# A nanobody against an Actinopolyspora cysteine-rich secretory protein

The surface covered by this nanobody was a patchwork of loops, strands and short helical stretches, mixing aromatic, aliphatic and charged side chains. It belonged to a cysteine-rich secretory protein family member from Actinopolyspora, possibly a single domain of it. All structures and outcomes here came from computation, and no affinity was measured.

Target: MAGERADQHVAADDEDGSGGDDRAERPGEPAEPDRARRMLRLTNRARARAGCPKLRLNEVLNEAARRHSAQMARRNYLGHRGTNGTDHVARAKRAGYPSVYVGENVAAGNADAARTFRQWLNSPGHRENILNCSFTELGVGYAKDADSEWTHYWTQMFGDIDAKG

Starting nanobody: QVQLQESGGGLVQPGGSLRLSCAASGLTFSPEFMSWYRQAPGKERELVATTISIGDRLQYADSVKGRFTISRDNAKNTVSLQMNSLKPEDTAVYYCNLDGAPYGLSSYYWGQGTQVTVSS

The two are predicted to dock like this:
């Protein structure tokens, strides 16, 4: 299997169909579950075309991904590691994920989930994580900090819950 | 197999300069992140600077902005850190890091580190 836990950044117009035009940080922008659901749909659509099983959202991975996006935004950087060098596997483990088989994509600059996903899908290394048929679960994180260099920070974490570590 | 070789560390007076270099061998891909971290005695390792291949972006820790410059030579798979106006607080072991998820793996590699000592 090519690429597991690697880090590594189509879209229907996925403006979520909420009837009220809501904004970020609760009103006006997609709520966190809606962002995660949108990213899941985009990811699973691509995986279906490649013949991979569908992923399901995992709240432990969502939490790890959210924390990392928040750190990237707050500390104004883009990378797979925390500012002290802690990696994505350690973050998933700290959040309670039971497998060490964890992959990660990160991106910054786009507010929109579909544009972020397209950027990852068009990048060979990021695409390898998306199309790794051994992954079973997905976590999604997003953070915004208007004072940061790129404003919008995304983390896509993948896990193989069935792998023995 | 990927190997990283750091060089350029040493002893320097405050206000001086050093240039660190990290050469990567065995790579079959271009890593998205090539970074320098540092670790002072008794402290946690911290990010110093990163090159980000998408968009040719650079990022620096606040403590080094305006003094350090990171650069990348893709033909030689080398990342360098020019360190100017060095302070005693910059004393640390500096580590090269390659990171990014090529070909579906979480791939990251660390060098052995090179000592930088800034003494008054």
């Amino acid at each position: 299997m090519a690429g597991e836990r690697a880090d590594q950044h189509v879209a229907a117009d996925d403006e979520d169909g909420s009837g009220g035009d809501d904004r970020a940080e609760r009103p006006g922008e997609p709520a966190e579950p809606d962002r995660a659901r949108r990213m899941l749909r985009l990811t699973n659509r691509a995986r279906a075309r490649a013949g991979c099983p569908k992923l399901r959202l995992n709240e432990v991975l969502n939490e790890a991904a959210r924390r990392h996006s928040a750190q990237m935004a707050r500390r104004n950087y883009l990378g797979h590691r925390g500012t002290n060098g802690t990696d994505h596997v350690a973050r998933a483990k700290r959040a309670g994920y039971p497998s060490v088989y964890v992959g990660e994509n990160v991106a910054a600059g786009n507010a929109d989930a579909a544009r972020t996903f397209r950027q990852w899908l068009n990048s060979p290394g990021h695409r390898e994580n998306i199309l790794n048929c051994s992954f079973t679960e997905l976590g999604v994180g997003y953070a915004k900090d208007a004072d940061s260099e790129w404003t919008h920070y995304w983390t896509q974490m993948f896990g193989d819950i069935d792998a023995k570590g | 197999q990927v190997q990283l070789q750091e060089s350029g560390g040493g002893l320097v007076q405050p206000g001086g300069s050093l240039r660190l270099s990290c050469a990567a061998s065995g790579l079959t891909f271009s890593p998205e992140f090539m970074s320098w971290y540092r670790q002072a005695p008794g402290k946690e390792r911290e990010l110093v600077a990163t090159t980000i291949s998408i968009g040719d972006r650079l990022q620096y820790a606040d403590s080094v902005k305006g003094r350090f410059t990171i650069s990348r030579d893709n033909a030689k798979n080398t990342v360098s850190l020019q360190m100017n106006s060095l302070k005693p607080e910059d004393t640390a072991v500096y580590y090269c890091n390659l990171d990014g998820a090529p070909y579906g793996l979480s791939s990251y590699y660390w060098g052995q580190g090179t000592q930088v000592t800034v003494s008054s």

Numbering runs sequentially along each chain, without an antibody scheme. Mutations were always in the binder, and each variant was compared with the template, the best design up to that point.

## CDR1 and the flank of CDR3

The first mutation was Phe33 to Tyr, in CDR1, where the ring lay against target Leu78, Gly79, His80 and Val106. The variant was predicted to underperform the template by far. It had no reliable docked position, perhaps because the site could not accommodate the added hydroxyl.

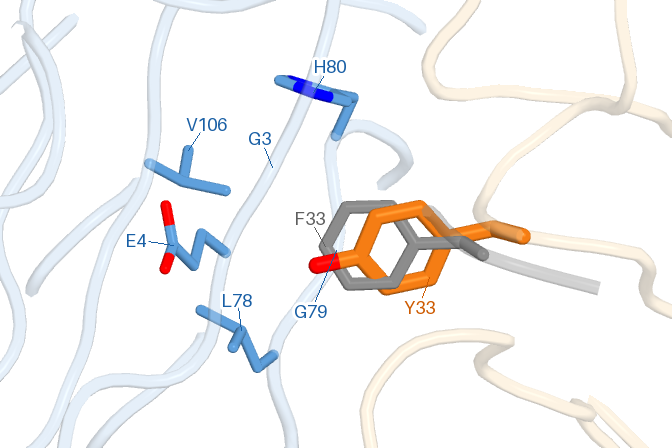
Phe33 to Tyr near target Leu78, Gly79, His80 and Val106, with the old side chain gray, the new one orange and target residues blue. Only one of the repeated predictions is pictured each time, with dashes for its possible hydrogen bonds; the text follows the consensus of the predictions, so the two can differ.

Ser106 to Asp changed a CDR3 residue with no consistent target contact. Calculations indicated that it disfavored complex formation. The binder's placement became uncertain, and the contacts offered no explanation.

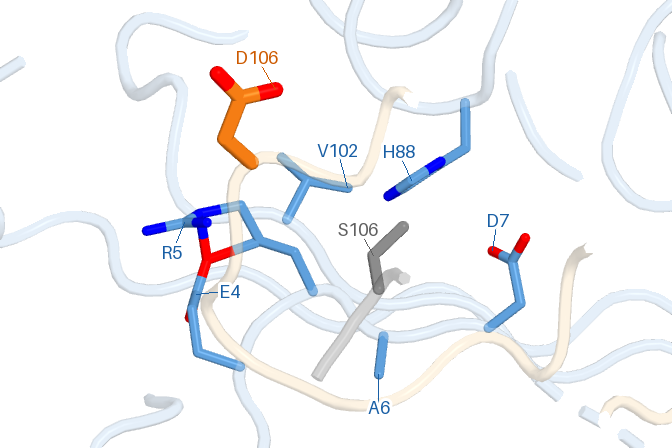
Ser106 to Asp, laid onto the template's pose, near target His88 and Val102.

## CDR2 and its neighbors

The next variant combined Gly55 to Ile and Leu58 to Thr in CDR2 with Tyr103 to Arg in CDR3. Leu58 had grazed target Glu149 and Trp150, while the other two had no stable partner. All told, it was predicted to bind more strongly and became the template. In a shifted pose, Ile55 rested on target Trp150, Arg103 formed a salt bridge with target Glu128, and Thr58 remained peripheral. Binder Ile54 also reached target Trp120. Nonpolar burial and charge pairing could both have helped, but this variant could not separate them.

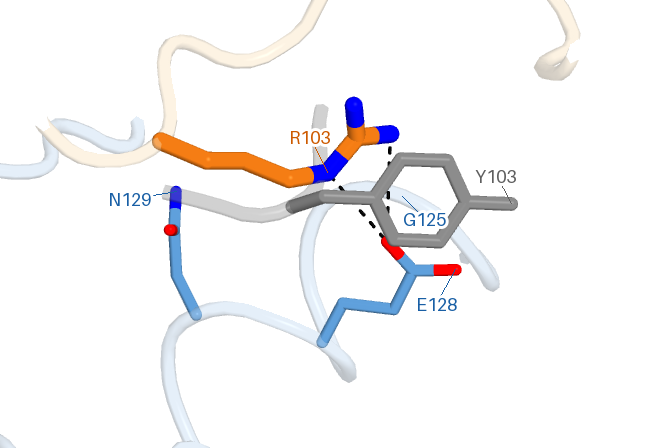
Tyr103 to Arg near target Gly125, Glu128 and Asn129, with the old binder laid onto the new pose.

Phe33 to Asn removed the ring from target Leu78, Gly79, His80 and Val106. This sequence bound about as tightly in the model, and Phe was kept. Asn33 hydrogen-bonded to the backbone of target Leu78, which may have offset the lost nonpolar contact.

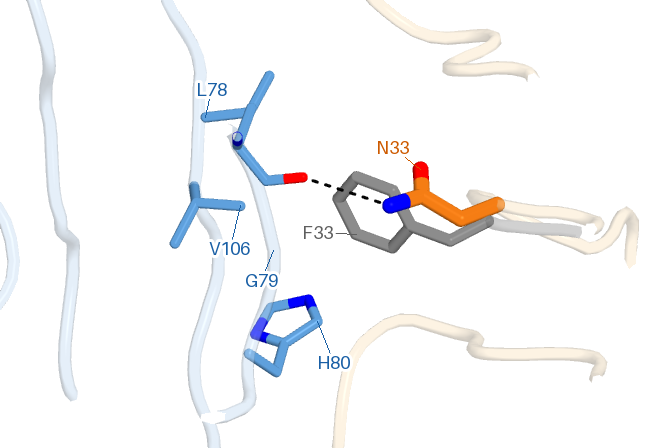
Phe33 to Asn beside target Leu78, Gly79, His80 and Val106.

Arg57 to Leu altered a CDR2 side chain lying against target Trp150. The binder was predicted to underperform the template. Leu still touched that tryptophan, so the contacts left the loss unexplained, although arginine can offer an aromatic ring a cation–π interaction that leucine cannot.

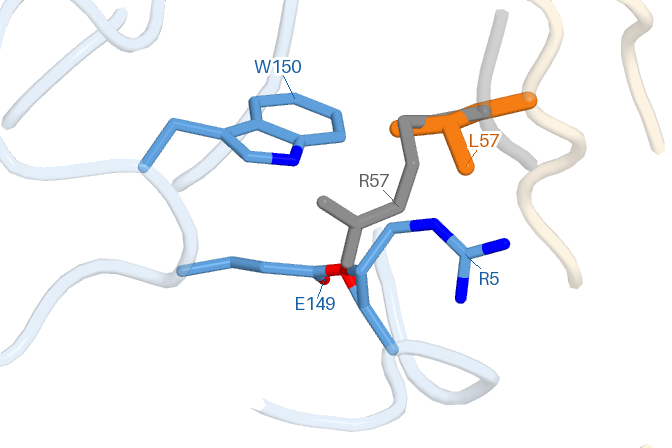
Arg57 to Leu near target Glu149 and Trp150.

## Along CDR3 and back to CDR1

Ser107 to Gln replaced a CDR3 residue that only brushed target Arg81. Calculations indicated that it favored complex formation, and it was carried forward. Gln107 had no persistent target contact, so any benefit may have been indirect.

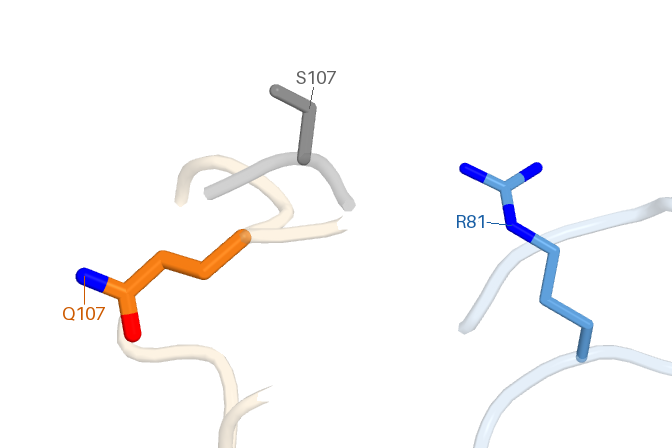
Ser107 to Gln near target Arg81.

Next came Ser106 to Ile, where the serine now skimmed target Arg81, Asp87 and His88. The variant was expected to bind much more weakly. Ile106 reached target Val89, but the pose moved, and backbone hydrogen bonds were lost from binder Pro102 to target Glu104 and from binder Gly104 to target His88 and Val102. Together with the Asp result, this suggested that a small, neutral residue suited the loop here.

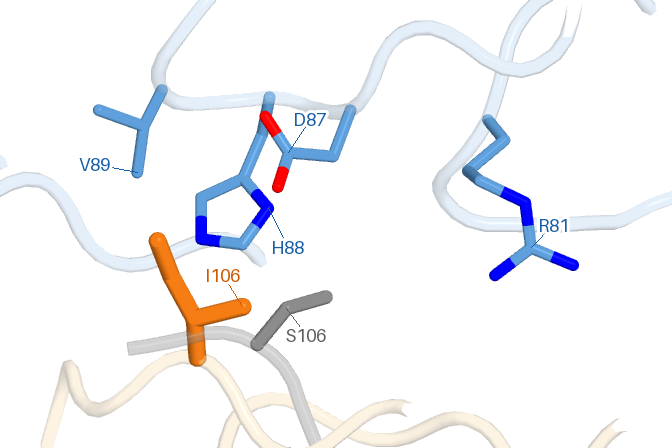
Ser106 to Ile among target Arg81, Asp87, His88 and Val89.

Phe33 to Met put a flexible chain in place of the ring that met target Leu78, Gly79, His80 and Val106. Modelled binding was far looser, and no dependable pose emerged. Hydrophobicity alone evidently did not suffice: Met may have lacked both the shape of Phe and the hydrogen bond of Asn.

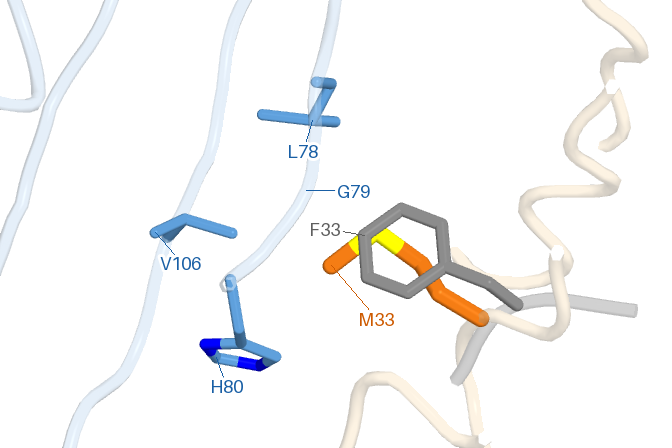
Phe33 to Met beside target Leu78, Gly79, His80 and Val106.

Ala101 to Asn enlarged a CDR3 residue in light contact with target His80, Glu104, Asn105, Gly125, His126 and Asn129. The binder was predicted to fall far short of the template. Asn101 hydrogen-bonded to both histidines, and the framework gained contacts, but binder Glu32 left target His126 and binder Ile54 left target Gln119 and Trp120. The larger side chain probably displaced these neighbors.

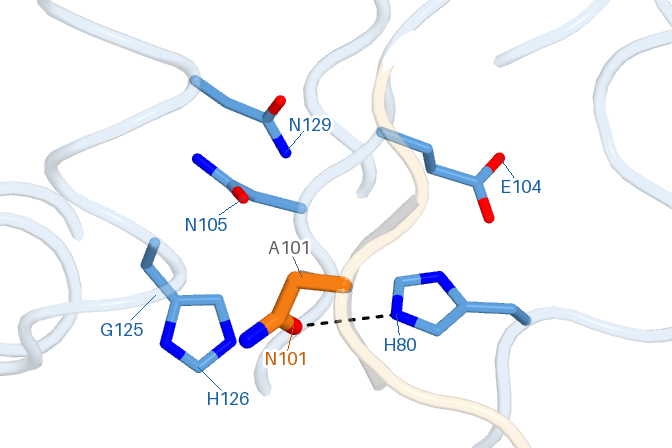
Ala101 to Asn among target His80, Gly125, His126 and Asn129.

## CDR2 beside target Trp150

Ile55 to Gly removed a side chain resting on target Trp150. Calculations indicated that this strongly disfavored complex formation. Gly55 had no lasting contact, and although binder Gln59 gained some, binder Glu32, Ile54 and Arg103 lost packing against target His126, Trp120 and Glu128, respectively. This isolated reversal suggested that Ile55 helped seat the whole interface.

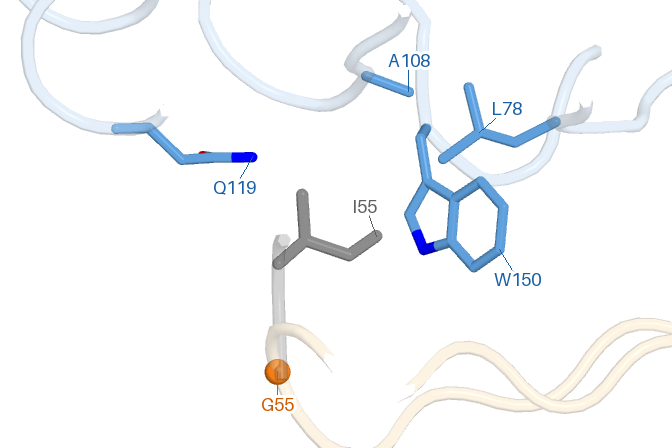
Ile55 to Gly near target Leu78, Ala108 and Trp150.

Thr58 to Ile changed a residue at the fringe of target Glu149 and Trp150. Predicted binding was much weaker. Ile58 made no regular contact, while in CDR3, Ala101 took over from Pro102 against target His80, His88 and Glu104. The local contacts did not explain this distant slip.

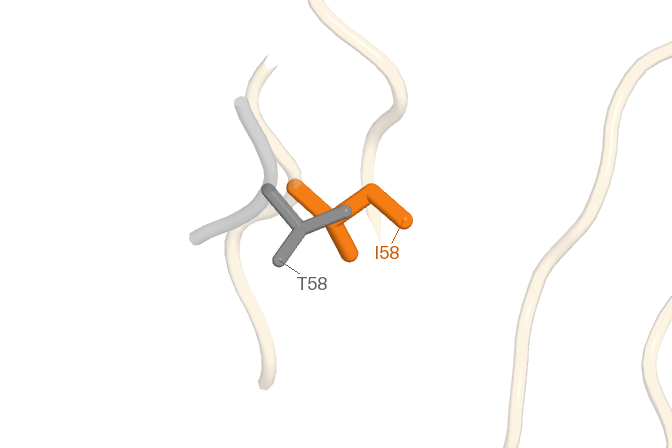
Thr58 to Ile, with no target residue close enough to draw.

## CDR3 along the target strand and Arg81

Gly100 to Ser, Arg103 to Tyr and Gly104 to Ser came together. Gly100 had grazed target His80, Arg103 had paired with target Glu128, and the Gly104 backbone had bonded to target His88 and Val102. The sequence bound far more loosely in the model. Ser100 changed little, Tyr103 found partners including target Tyr101, Phe135 and Asp160, and Ser104 leaned on target Tyr101. The salt bridge and the backbone bonds of binder residues 102 and 104 were gone, a plausible cost that could not be assigned to one mutation.

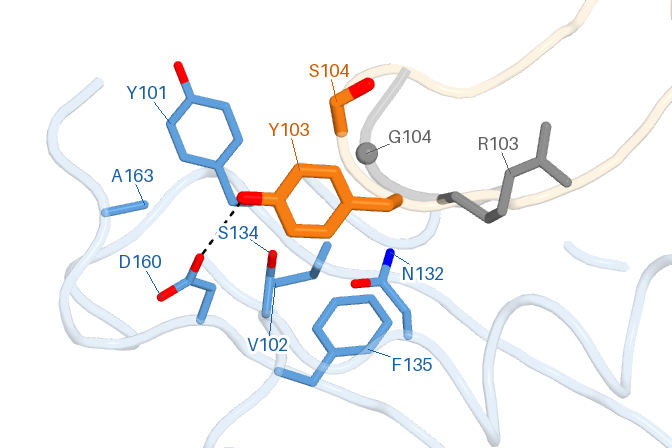
Arg103 to Tyr and Gly104 to Ser near target Tyr101, Val102, Phe135 and Asp160.

Another variant joined Glu32 to Ser, Gly104 to Ile and Tyr108 to Leu. The old residues had met target His126, the His88 and Val102 pair, and Arg81, respectively. The binder was predicted to underperform the template badly. It could not be placed with confidence, leaving the responsible change unknown.

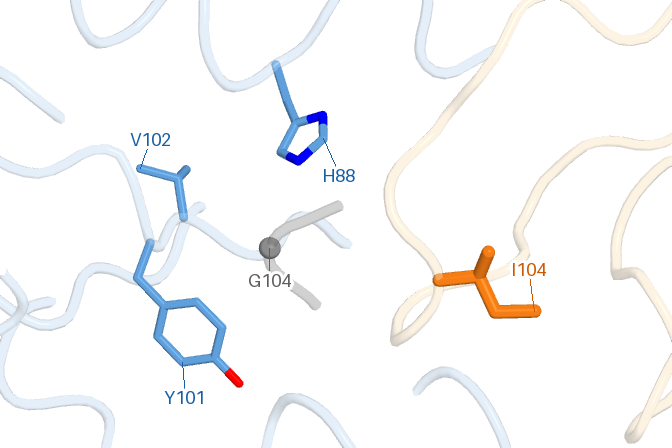
Gly104 to Ile, laid onto the template's pose, near target His88, Tyr101 and Val102.

Gly104 to Leu then changed only the residue whose backbone bonded to target His88 and Val102. Calculations indicated a roughly neutral effect, and Gly was retained. Leu104 lay against target Tyr101, the binder's Arg103 backbone took over the His88 bond, and binder Asp99 and Ser106 engaged target Arg81. Glycine was thus apparently dispensable when other contacts compensated.

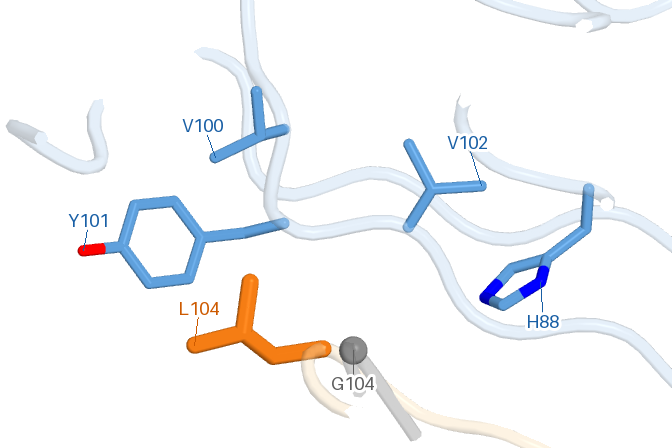
Gly104 to Leu near target His88, Tyr101 and Val102.

Ile55 to Gly, Arg103 to Tyr and Gly104 to Arg together replaced residues that met target Trp150, Glu128, and His88 and Val102, respectively. All told, the variant was expected to bind far more weakly. The pose shifted, Gly55 lost Trp150 and Tyr103 made only glancing contacts, while Arg104 touched target Tyr101 and kept the Val102 bond. Removing Ile55 had been very costly alone, so the CDR3 changes could not be judged.

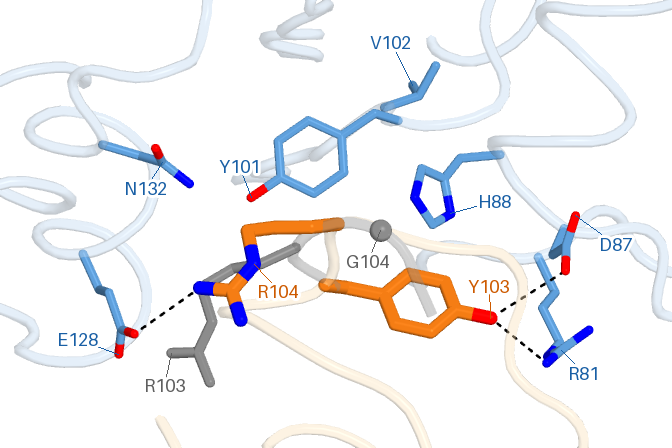
Arg103 to Tyr and Gly104 to Arg near target His88, Tyr101, Val102 and Glu128.

Tyr108 to Glu replaced a CDR3 ring lying against target Arg81. The sequence was predicted to bind more tightly and became the template. Glu108 formed a salt bridge with that arginine, and binder Arg103 gained contact with target Asn129. An opposite charge probably suited Arg81 better than an aromatic face.

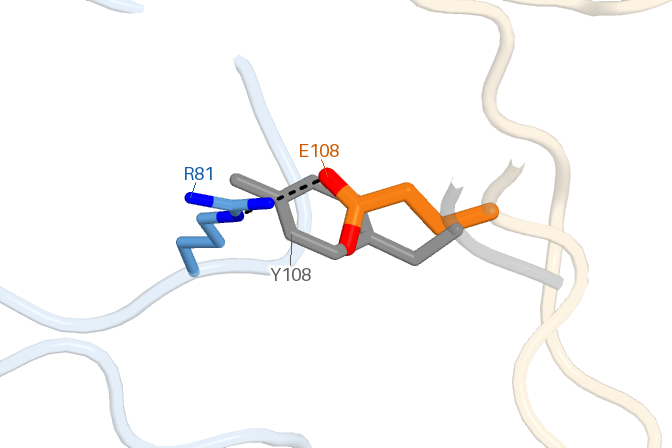
Tyr108 to Glu beside target Arg81.

## The whole interface

The best design carried Ile55, Thr58, Arg103, Gln107 and Glu108. It was predicted to bind far better than the starting nanobody, with a confidently modelled interface.

Final nanobody: QVQLQESGGGLVQPGGSLRLSCAASGLTFSPEFMSWYRQAPGKERELVATTISIIDRTQYADSVKGRFTISRDNAKNTVSLQMNSLKPEDTAVYYCNLDGAPRGLSQEYWGQGTQVTVSS

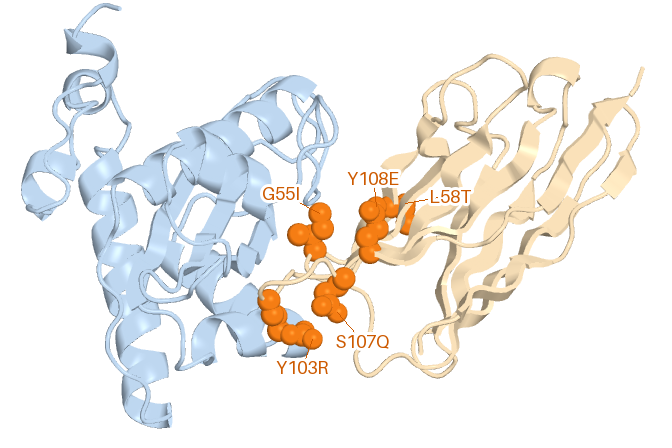
The final complex, with the target pale blue, the binder pale orange and side chains that differ from the start as orange spheres.

The predictions favored covering target Trp150 with CDR2, particularly with nonpolar Ile55 and with Arg57, while Ile52 lay alongside and Ile54 reached target Trp120. The target patch around Leu78 accepted Phe or Asn at binder position 33, but not Tyr or Met. Target Arg81 favored an acidic partner at binder position 108. Target Glu128 paired with binder Arg103, although that residue was never tested alone.

In CDR3, the models favored small residues at 101 and 106, Gln over Ser at 107, and preserved backbone bonding to the target strand at Val102 and Glu104, though Leu was tolerated at binder position 104. They argued against Gly at 55, Leu at 57, Ile at 58, and new contacts gained by displacing established ones.